The site on this target, an NfeD-like C-terminal domain-containing protein from Oscillatoriales, poses a problem of mixed chemistry. Greasy valine and methionine side chains lie among charged lysine and glutamate, so a binder must cover nonpolar surface without stranding polar groups away from water.

Target sequence: MPQAIEFLGESGMFFSNDKPELFSEAIEGVVEETISSLQPGRVRCFGSYWPAQLYKVECQVTLIPEQTVCIVGRVGITLLVMPR

Starting nanobody (VHH): QVQLVESGGGLVQAGGSLRLSCAVSGRTFSIEAMGWFRQAPGKEREFVATIFWKYGIPLYADSVKGRFTISRDTAKNMVFLQMNSLKIEDTALYYCAVFDPSDDGLFNDPNSADYWGQGTQVTVSS

Modelled complex:
Amino acid sequence: MPQAIEFLGESGMFFSNDKPELFSEAIEGVVEETISSLQPGRVRCFGSYWPAQLYKVECQVTLIPEQTVCIVGRVGITLLVMPR
Amino acid sequence: QVQLVESGGGLVQAGGSLRLSCAVSGRTFSIEAMGWFRQAPGKEREFVATIFWKYGIPLYADSVKGRFTISRDTAKNMVFLQMNSLKIEDTALYYCAVFDPSDDGLFNDPNSADYWGQGTQVTVSS
């Protein structure tokens, strides 16, 4: 299994060669594990659990379990989410 | 040449409403987001609301959530801010902003905006 070695910067951000891939339409998901600017989490979508991180809004936003979110894309297997 | 023209500002009593509009003209490669920031005298420019252009997903500052509504018209390249239940603290110069696509820009960060209007004054009186 190929894994990119990701280095956490001083802010805790992951550095990767993958570029965001935006979906043609936003998809609804439900938060399973808290997602914040400091901590990626998980969302439930189509009966499965996915790693998830905030997209374009990192400061002062926390998505808590059972909250509905907009899924707008992905980087690798990690989904990119925004508040609903 | 990209130009942003705001309108709809004015003087209103506390508890009142105003609707701001902003039109983008001139050539732009792509709009990733548009929104509103404001600056009161002696304060830094602060985030009010932005809208992710492709999906229409709005983002709000906590101080305006539930009172302000941002919307867009993609055919006319316009963004709107409906401001209800206005408070004296909402008095400020309101700026329209456009965000071009970027890898690391944030829609609630004024330093990530690529184009700015000249602002429209909103004054809320008691």

All structures and binding outcomes here come from computation rather than measurement. Residues are numbered sequentially along each chain, not by an antibody scheme. Swaps are always in the binder, whose three binding loops are CDR1, CDR2 and CDR3.

## Candidate 1

In CDR2, K54 rests against target S24, while binder Y55 touches target E25, A26 and V72 and hydrogen-bonds to the F23 and V72 backbone. Would K54R/Y55D give a better binder?

Result: No, a far worse one is predicted, with no reliable placement on the target. Putting aspartate near target E25 is a plausible cause, though neither swap is isolated.

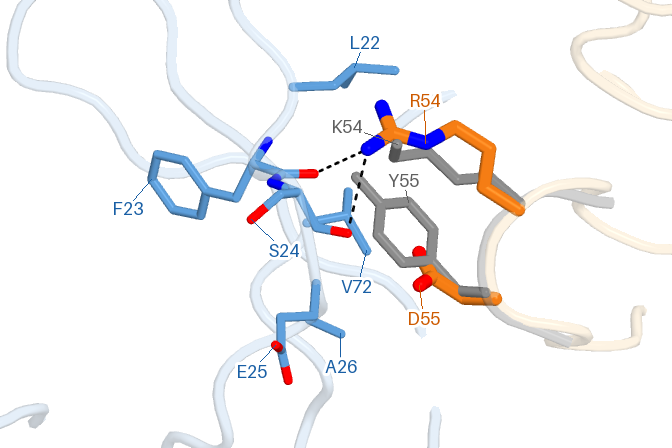
Y55D/K54R near target F23, S24, E25 and V72, with old side chains gray, new ones orange and target residues blue. Only one of the repeated predictions is pictured each time, with dashes for its possible hydrogen bonds; only those that persist from model to model count as bonds in the text.

## Candidate 2

Binder Y55 lies against target E25, A26 and V72, and L59, also in CDR2, against target V57, M82 and P83. Does Y55M/L59Y impair binding?

Result: No, predicted binding is about the same, and the start remains the running best. M55 loses the hydrogen bonds but covers target F23, E25, A26 and V72, while Y59 meets target V57, V61 and P83. Packing may matter more here than those bonds.

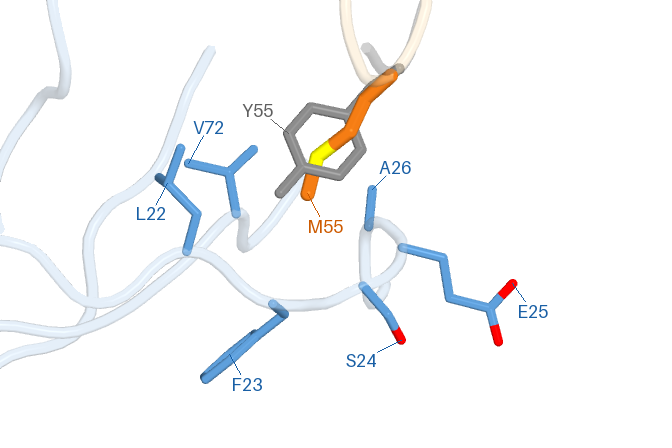
Y55M beside target F23, E25, A26 and V72.

## Candidate 3

In CDR3, F107 contacts target K56 and M82 and forms a backbone-to-backbone hydrogen bond with K56. Is F107E worth making?

Result: Probably not; predicted binding falls steeply, and no convincing complex forms. Although glutamate could attract lysine, this position apparently needs nonpolar surface against the methionine and the lysine's hydrocarbon stem.

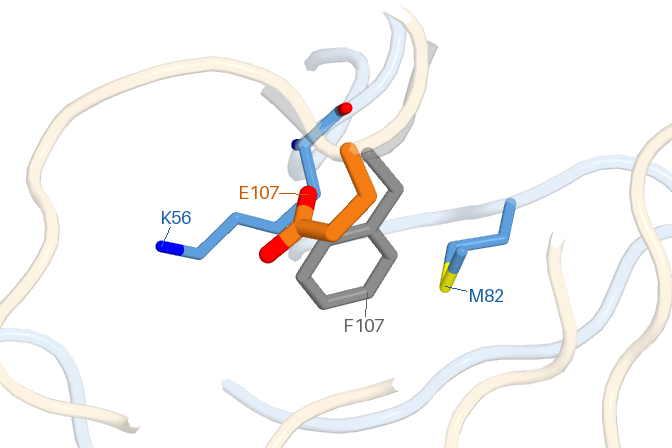
F107E overlaid on the earlier pose, with target K56 and M82.

## Candidate 4

Y55F/F107P removes the hydroxyl facing the target backbone at F23 and V72, and replaces the ring touching target K56 and M82. Does it hurt binding?

Result: Yes, predicted binding suffers badly, leaving the binder's position uncertain. Proline lacks both an aromatic ring and a backbone NH, making it a reasonable suspect, but the swaps come together.

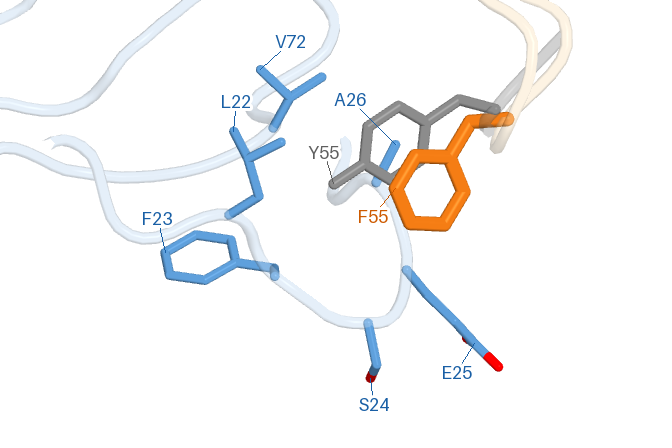
Y55F overlaid on the earlier pose, near target F23, E25 and V72.

## Candidate 5

L106 in CDR3 sits against target K56 and E58. Would ordering L106Y yield a better binder?

Result: Yes, a better binder is predicted, and it becomes the running best. Y106 keeps both contacts and adds target V57, while a backbone hydrogen bond to K56 shifts from binder G105 to D104. The broad ring probably covers this target loop more fully.

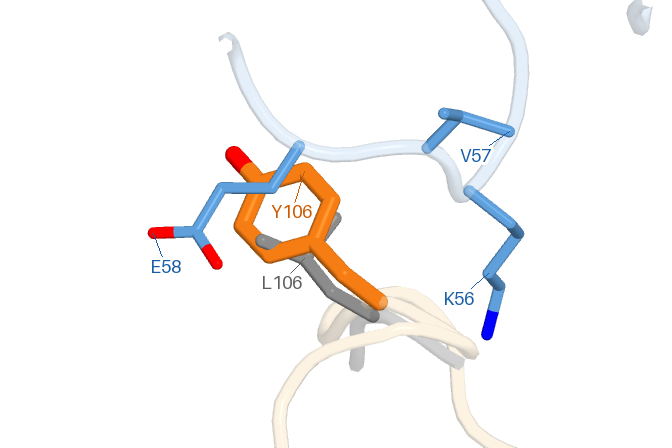
L106Y beside target K56, V57 and E58.

## Candidate 6

Binder F107 leans on target K56 and M82. Does the smaller side chain of F107L impair binding?

Result: Yes, modelled binding is impaired. L107 keeps the backbone bond and packing with target K56 but loses M82, and binder F52 loses target V72. Being greasy seems insufficient without phenylalanine's reach.

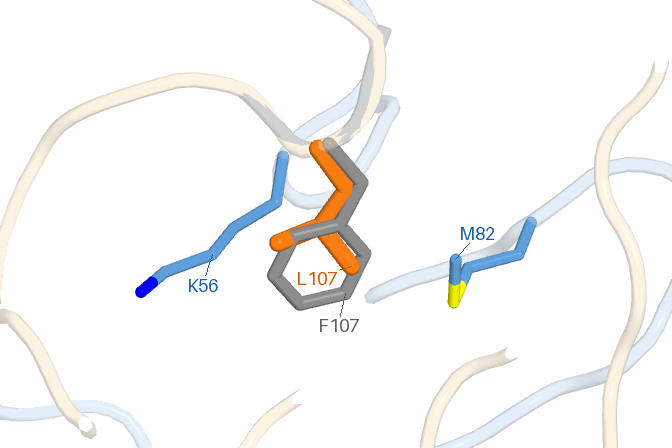
F107L with target K56 and M82.

## Candidate 7

Binder Y55 covers target E25, A26 and V72, and Y106 covers target K56 through E58. Is Y55S/Y106S worth trying?

Result: Probably not; a large fall in binding is predicted, with no dependable bound arrangement. Shrinking both rings likely strips away too much packing, though each swap's share is unknown.

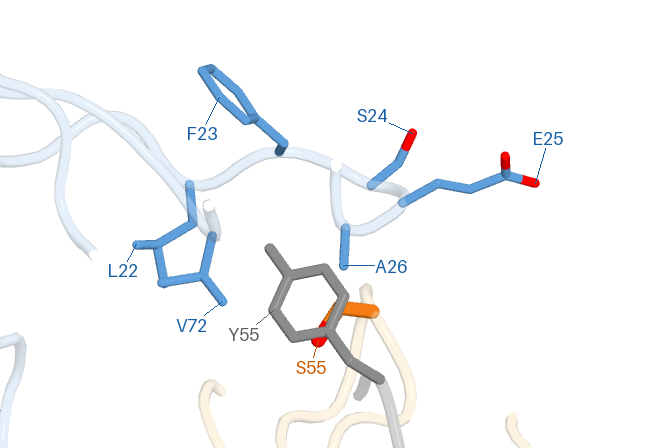
Y55S near target F23, E25, A26 and V72.

## Candidate 8

In CDR3, G105 grazes target K56, while N108 touches target E58 and hydrogen-bonds to its backbone. Does G105D/N108L hurt binding?

Result: Yes, predicted binding suffers. D105 makes no salt bridge with target K56, and L108 touches target V57 and E58 without the hydrogen bond. Binder D104 also loses its bond to K56, and Y106 its contact with V57. These losses may outweigh the new packing.

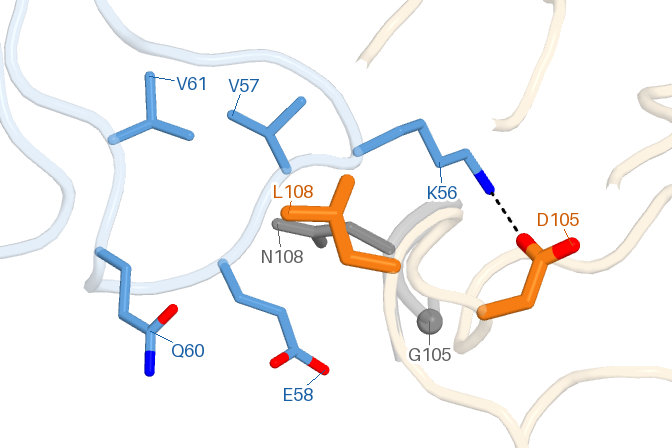
G105D/N108L near target K56, V57 and E58.

## Candidate 9

Binder L59 contacts target V57, M82 and P83, and D103 in CDR3 forms a salt bridge with target K19. Would L59I/D103G make a better binder?

Result: No, a much worse one is expected. I59 misses target P83, and the salt bridge disappears. G103 gains a backbone bond to target K56, but binder S102 and D104 lose theirs. Lost charge pairing, a rearranged loop and poorer packing could all contribute.

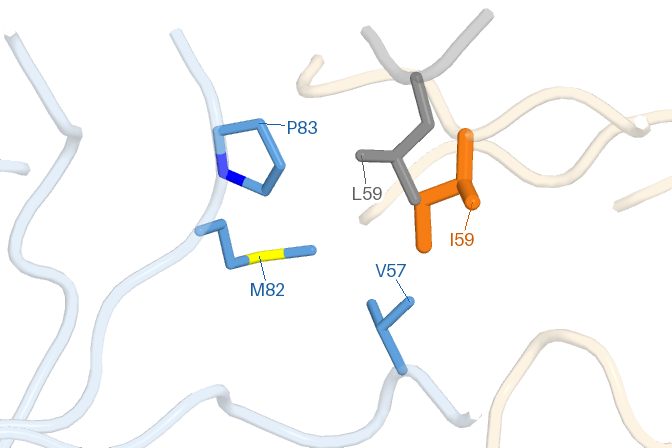
L59I beside target V57, M82 and P83.

## Candidate 10

F52 in CDR2 nestles against target Y55, V72 and M82, and binder F107 against target K56 and M82. Does F52Y/F107L impair binding?

Result: Yes, computed binding is severely impaired. Y52 loses target V72, and L107 loses M82. The drop exceeds that of F107L alone, suggesting that a hydroxyl at 52 suits this nonpolar patch poorly.

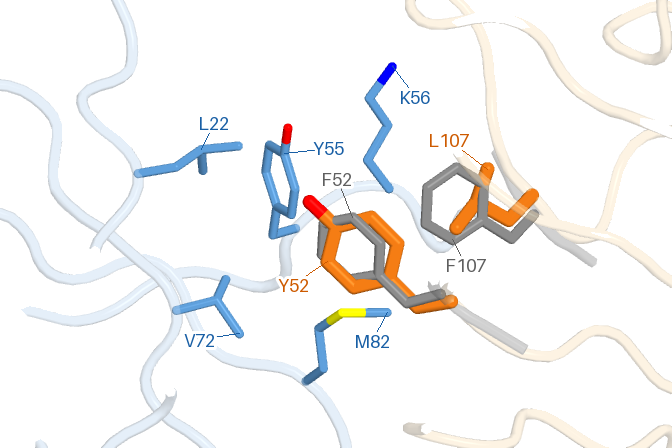
F52Y/F107L among target Y55, K56, V72 and M82.

## Candidate 11

F29 in CDR1 has no lasting target contact, while binder Y55 hydrogen-bonds to the target backbone at F23 and V72. Is F29S/Y55F worth it?

Result: Probably, yes. A gain is predicted, and both swaps join the running best. F55 still contacts target E25, A26 and V72, binder K54 now bonds to the F23 backbone, and binder F52 reaches target L22. The hydroxyl appears dispensable, though either swap could supply the gain.

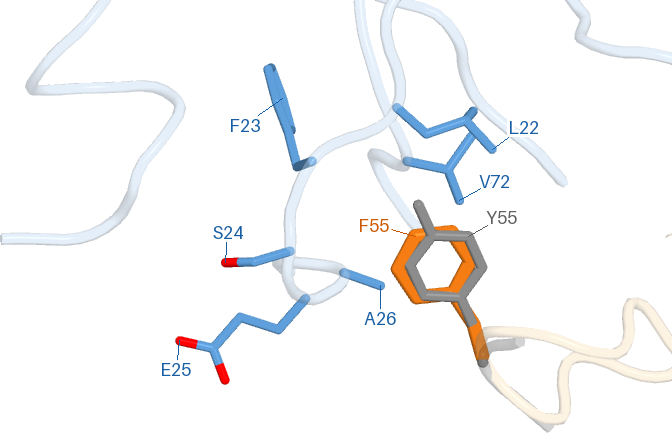
Y55F beside target L22, F23, E25, A26 and V72.

## Candidate 12

In CDR3, G105 only brushes target K56, and A113 makes no consistent target contact. Does G105S/A113V hurt binding?

Result: No, it is predicted to help, and this becomes the running best. S105 hydrogen-bonds to target K56, a plausible source of the gain, although V113, still without contact, could act indirectly. Target L22 passes from binder F52 to F55, and binder D109 meets target E58. Binder L59 loses target M82, and binder E32 loses a bond to target Y55.

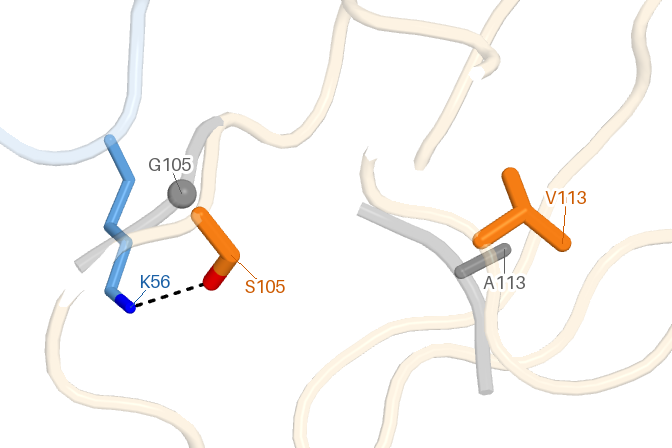
G105S/A113V shown with target K56.

## Candidate 13

F99 in CDR3 has no stable target contact, whereas S105 bonds to target K56. Would F99I/S105G give a better binder?

Result: No, a far worse one is predicted. I99 stays off the interface. Target K56 loses its bonds to binder S105 and S102 and its salt bridge with binder E32. New contacts, from binder P101 to K56 and from F107 to target Y55, apparently cannot compensate.

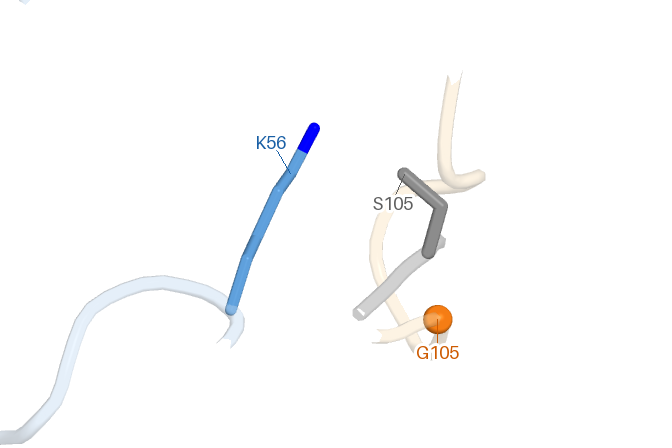
S105G beside target K56.

## Candidate 14

D100L/S105G replaces a CDR3 aspartate with no regular target partner and the serine bonded to target K56. Does it impair binding?

Result: Yes, predicted binding weakens. L100 finds no partner, G105 hardly reaches K56, and binder F55 and D109 lose target L22 and E58, respectively. The missing serine bond may be responsible, but D100L could contribute.

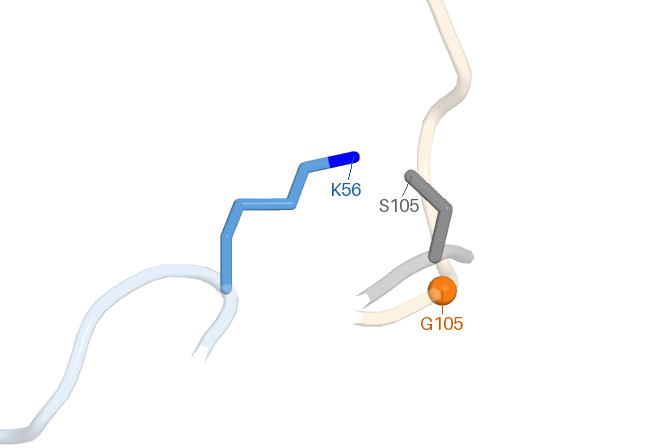
S105G with target K56.

## Candidate 15

In CDR3, both S105 and the backbone of S102 hydrogen-bond to target K56. Is S102D/S105G worth making?

Result: Probably not; binding is predicted to fall. Both bonds vanish, and binder F55 loses target L22. D102 makes no lasting contact, so extra negative charge seems no substitute for direct bonds to the lysine.

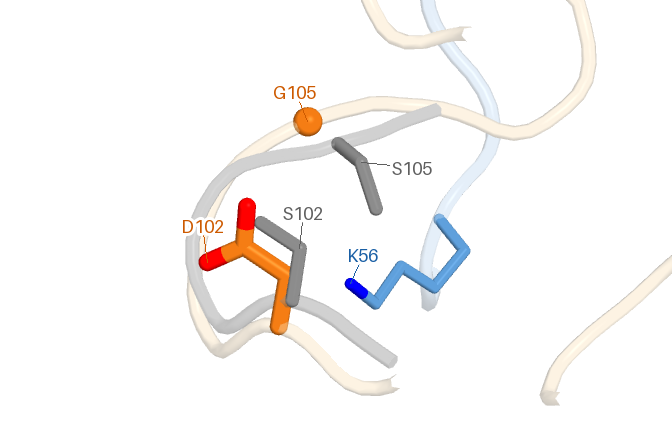
S102D/S105G shown with target K56.

## Candidate 16

E32 in CDR1 forms a salt bridge with target K56, and binder Y106 spans target K56 through E58. Does E32Y/Y106S hurt binding?

Result: Yes, modelled binding suffers greatly, and no trustworthy pose emerges. Taking away both the lysine's charge partner and a ring that covers it is the likely reason, though their effects cannot be separated.

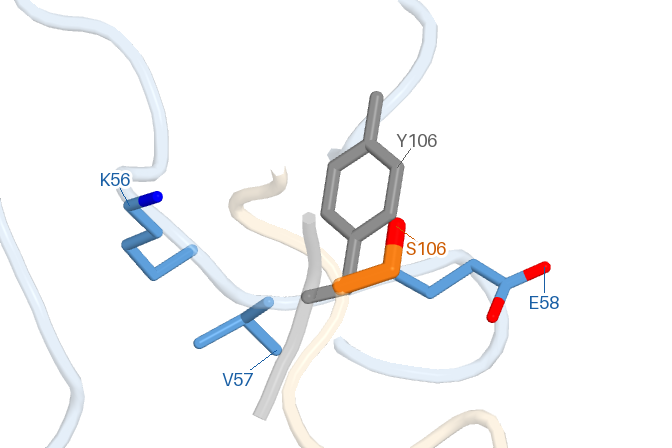
Y106S overlaid on the earlier pose, with target K56, V57 and E58.

## Candidate 17

Binder S102 reaches target K56 through a backbone hydrogen bond. Would S102D alone give a better binder?

Result: No, an equivalent one is predicted, so the running best stands. D102 keeps the bond, which does not use its own side chain, though binder D109 loses target E58. This points to S105G as the damaging swap in candidate 15.

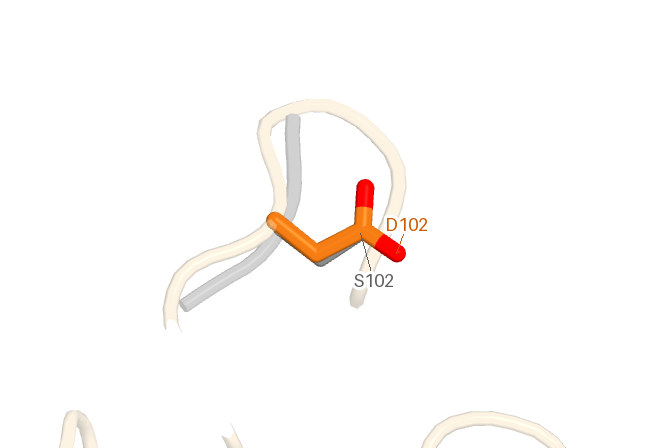
S102D, with no target residue near enough to draw.

## Candidate 18

P101 in CDR3 has no persistent target contact, while S105 bonds to target K56. Does P101E/S105G impair binding?

Result: Yes, weaker binding is expected. E101 finds no target partner and G105 lacks the bond, although binder E32 gains a bond to target Y55 and binder F52 regains target L22. Losing serine again fits the decline, though P101E is not tested alone.

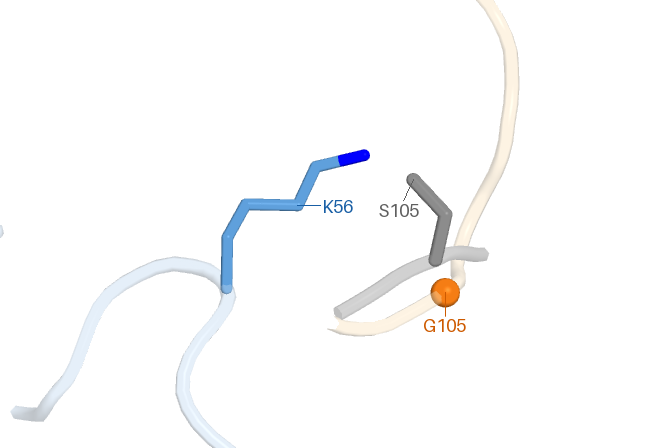
S105G near target K56.

## Candidate 19

In CDR2, F52 lies against target Y55, V72 and M82, while binder F55 covers target L22, F23, E25, A26 and V72. Is F52K/F55L worth trying?

Result: Probably not; binding is predicted to fall sharply, and the binder cannot be placed with confidence. Lysine would bring a charge into a largely nonpolar patch, and leucine offers less surface than phenylalanine, so either swap could be responsible.

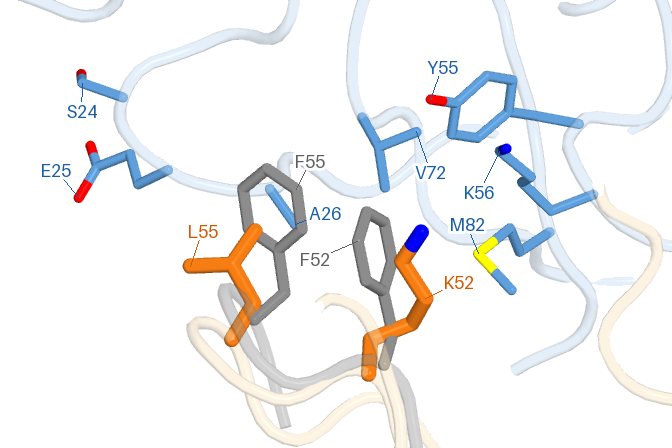
F52K/F55L overlaid on the earlier pose, near target E25, A26, Y55, V72 and M82.

## The overall best

Candidate 12, carrying F29S/Y55F/G105S/L106Y/A113V, is the overall best. It is predicted to bind far better than the start, with moderate confidence in its modelled interface.

Final sequence: QVQLVESGGGLVQAGGSLRLSCAVSGRTSSIEAMGWFRQAPGKEREFVATIFWKFGIPLYADSVKGRFTISRDTAKNMVFLQMNSLKIEDTALYYCAVFDPSDDSYFNDPNSVDYWGQGTQVTVSS

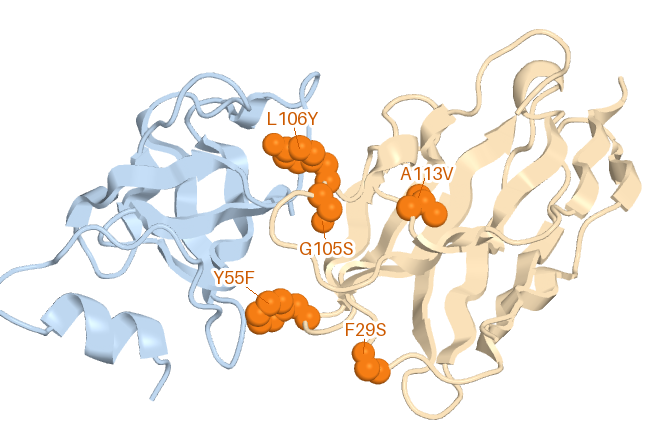
The whole final complex, with the target pale blue, the binder pale orange and side chains that differ from the start as orange spheres.

## What this target wants

The predictions favor a binder that surrounds target K56: an acid at binder position 32, a small hydrogen-bonding serine at 105, backbone bonds from 102 and 107, and aromatic rings at 106 and 107. Single swaps support both rings directly. Binder D103 and N108 appear worth keeping for their polar contacts, though that evidence comes from paired swaps.

Around target V72, M82 and P83, the predictions favor nonpolar CDR2 side chains: phenylalanine at 52 and 55, and leucine at 59. Binder position 55 also accepts tyrosine, or methionine when paired with L59Y.

The predictions disfavor shrinking or charging binder F107 and returning S105 to glycine. Paired swaps also warn against lysine or tyrosine at 52, aspartate, serine or leucine at 55, and serine at 106. Adding acids to CDR3 brings no predicted gain in any candidate, despite the nearby lysine: close packing and well-placed hydrogen bonds appear to count for more.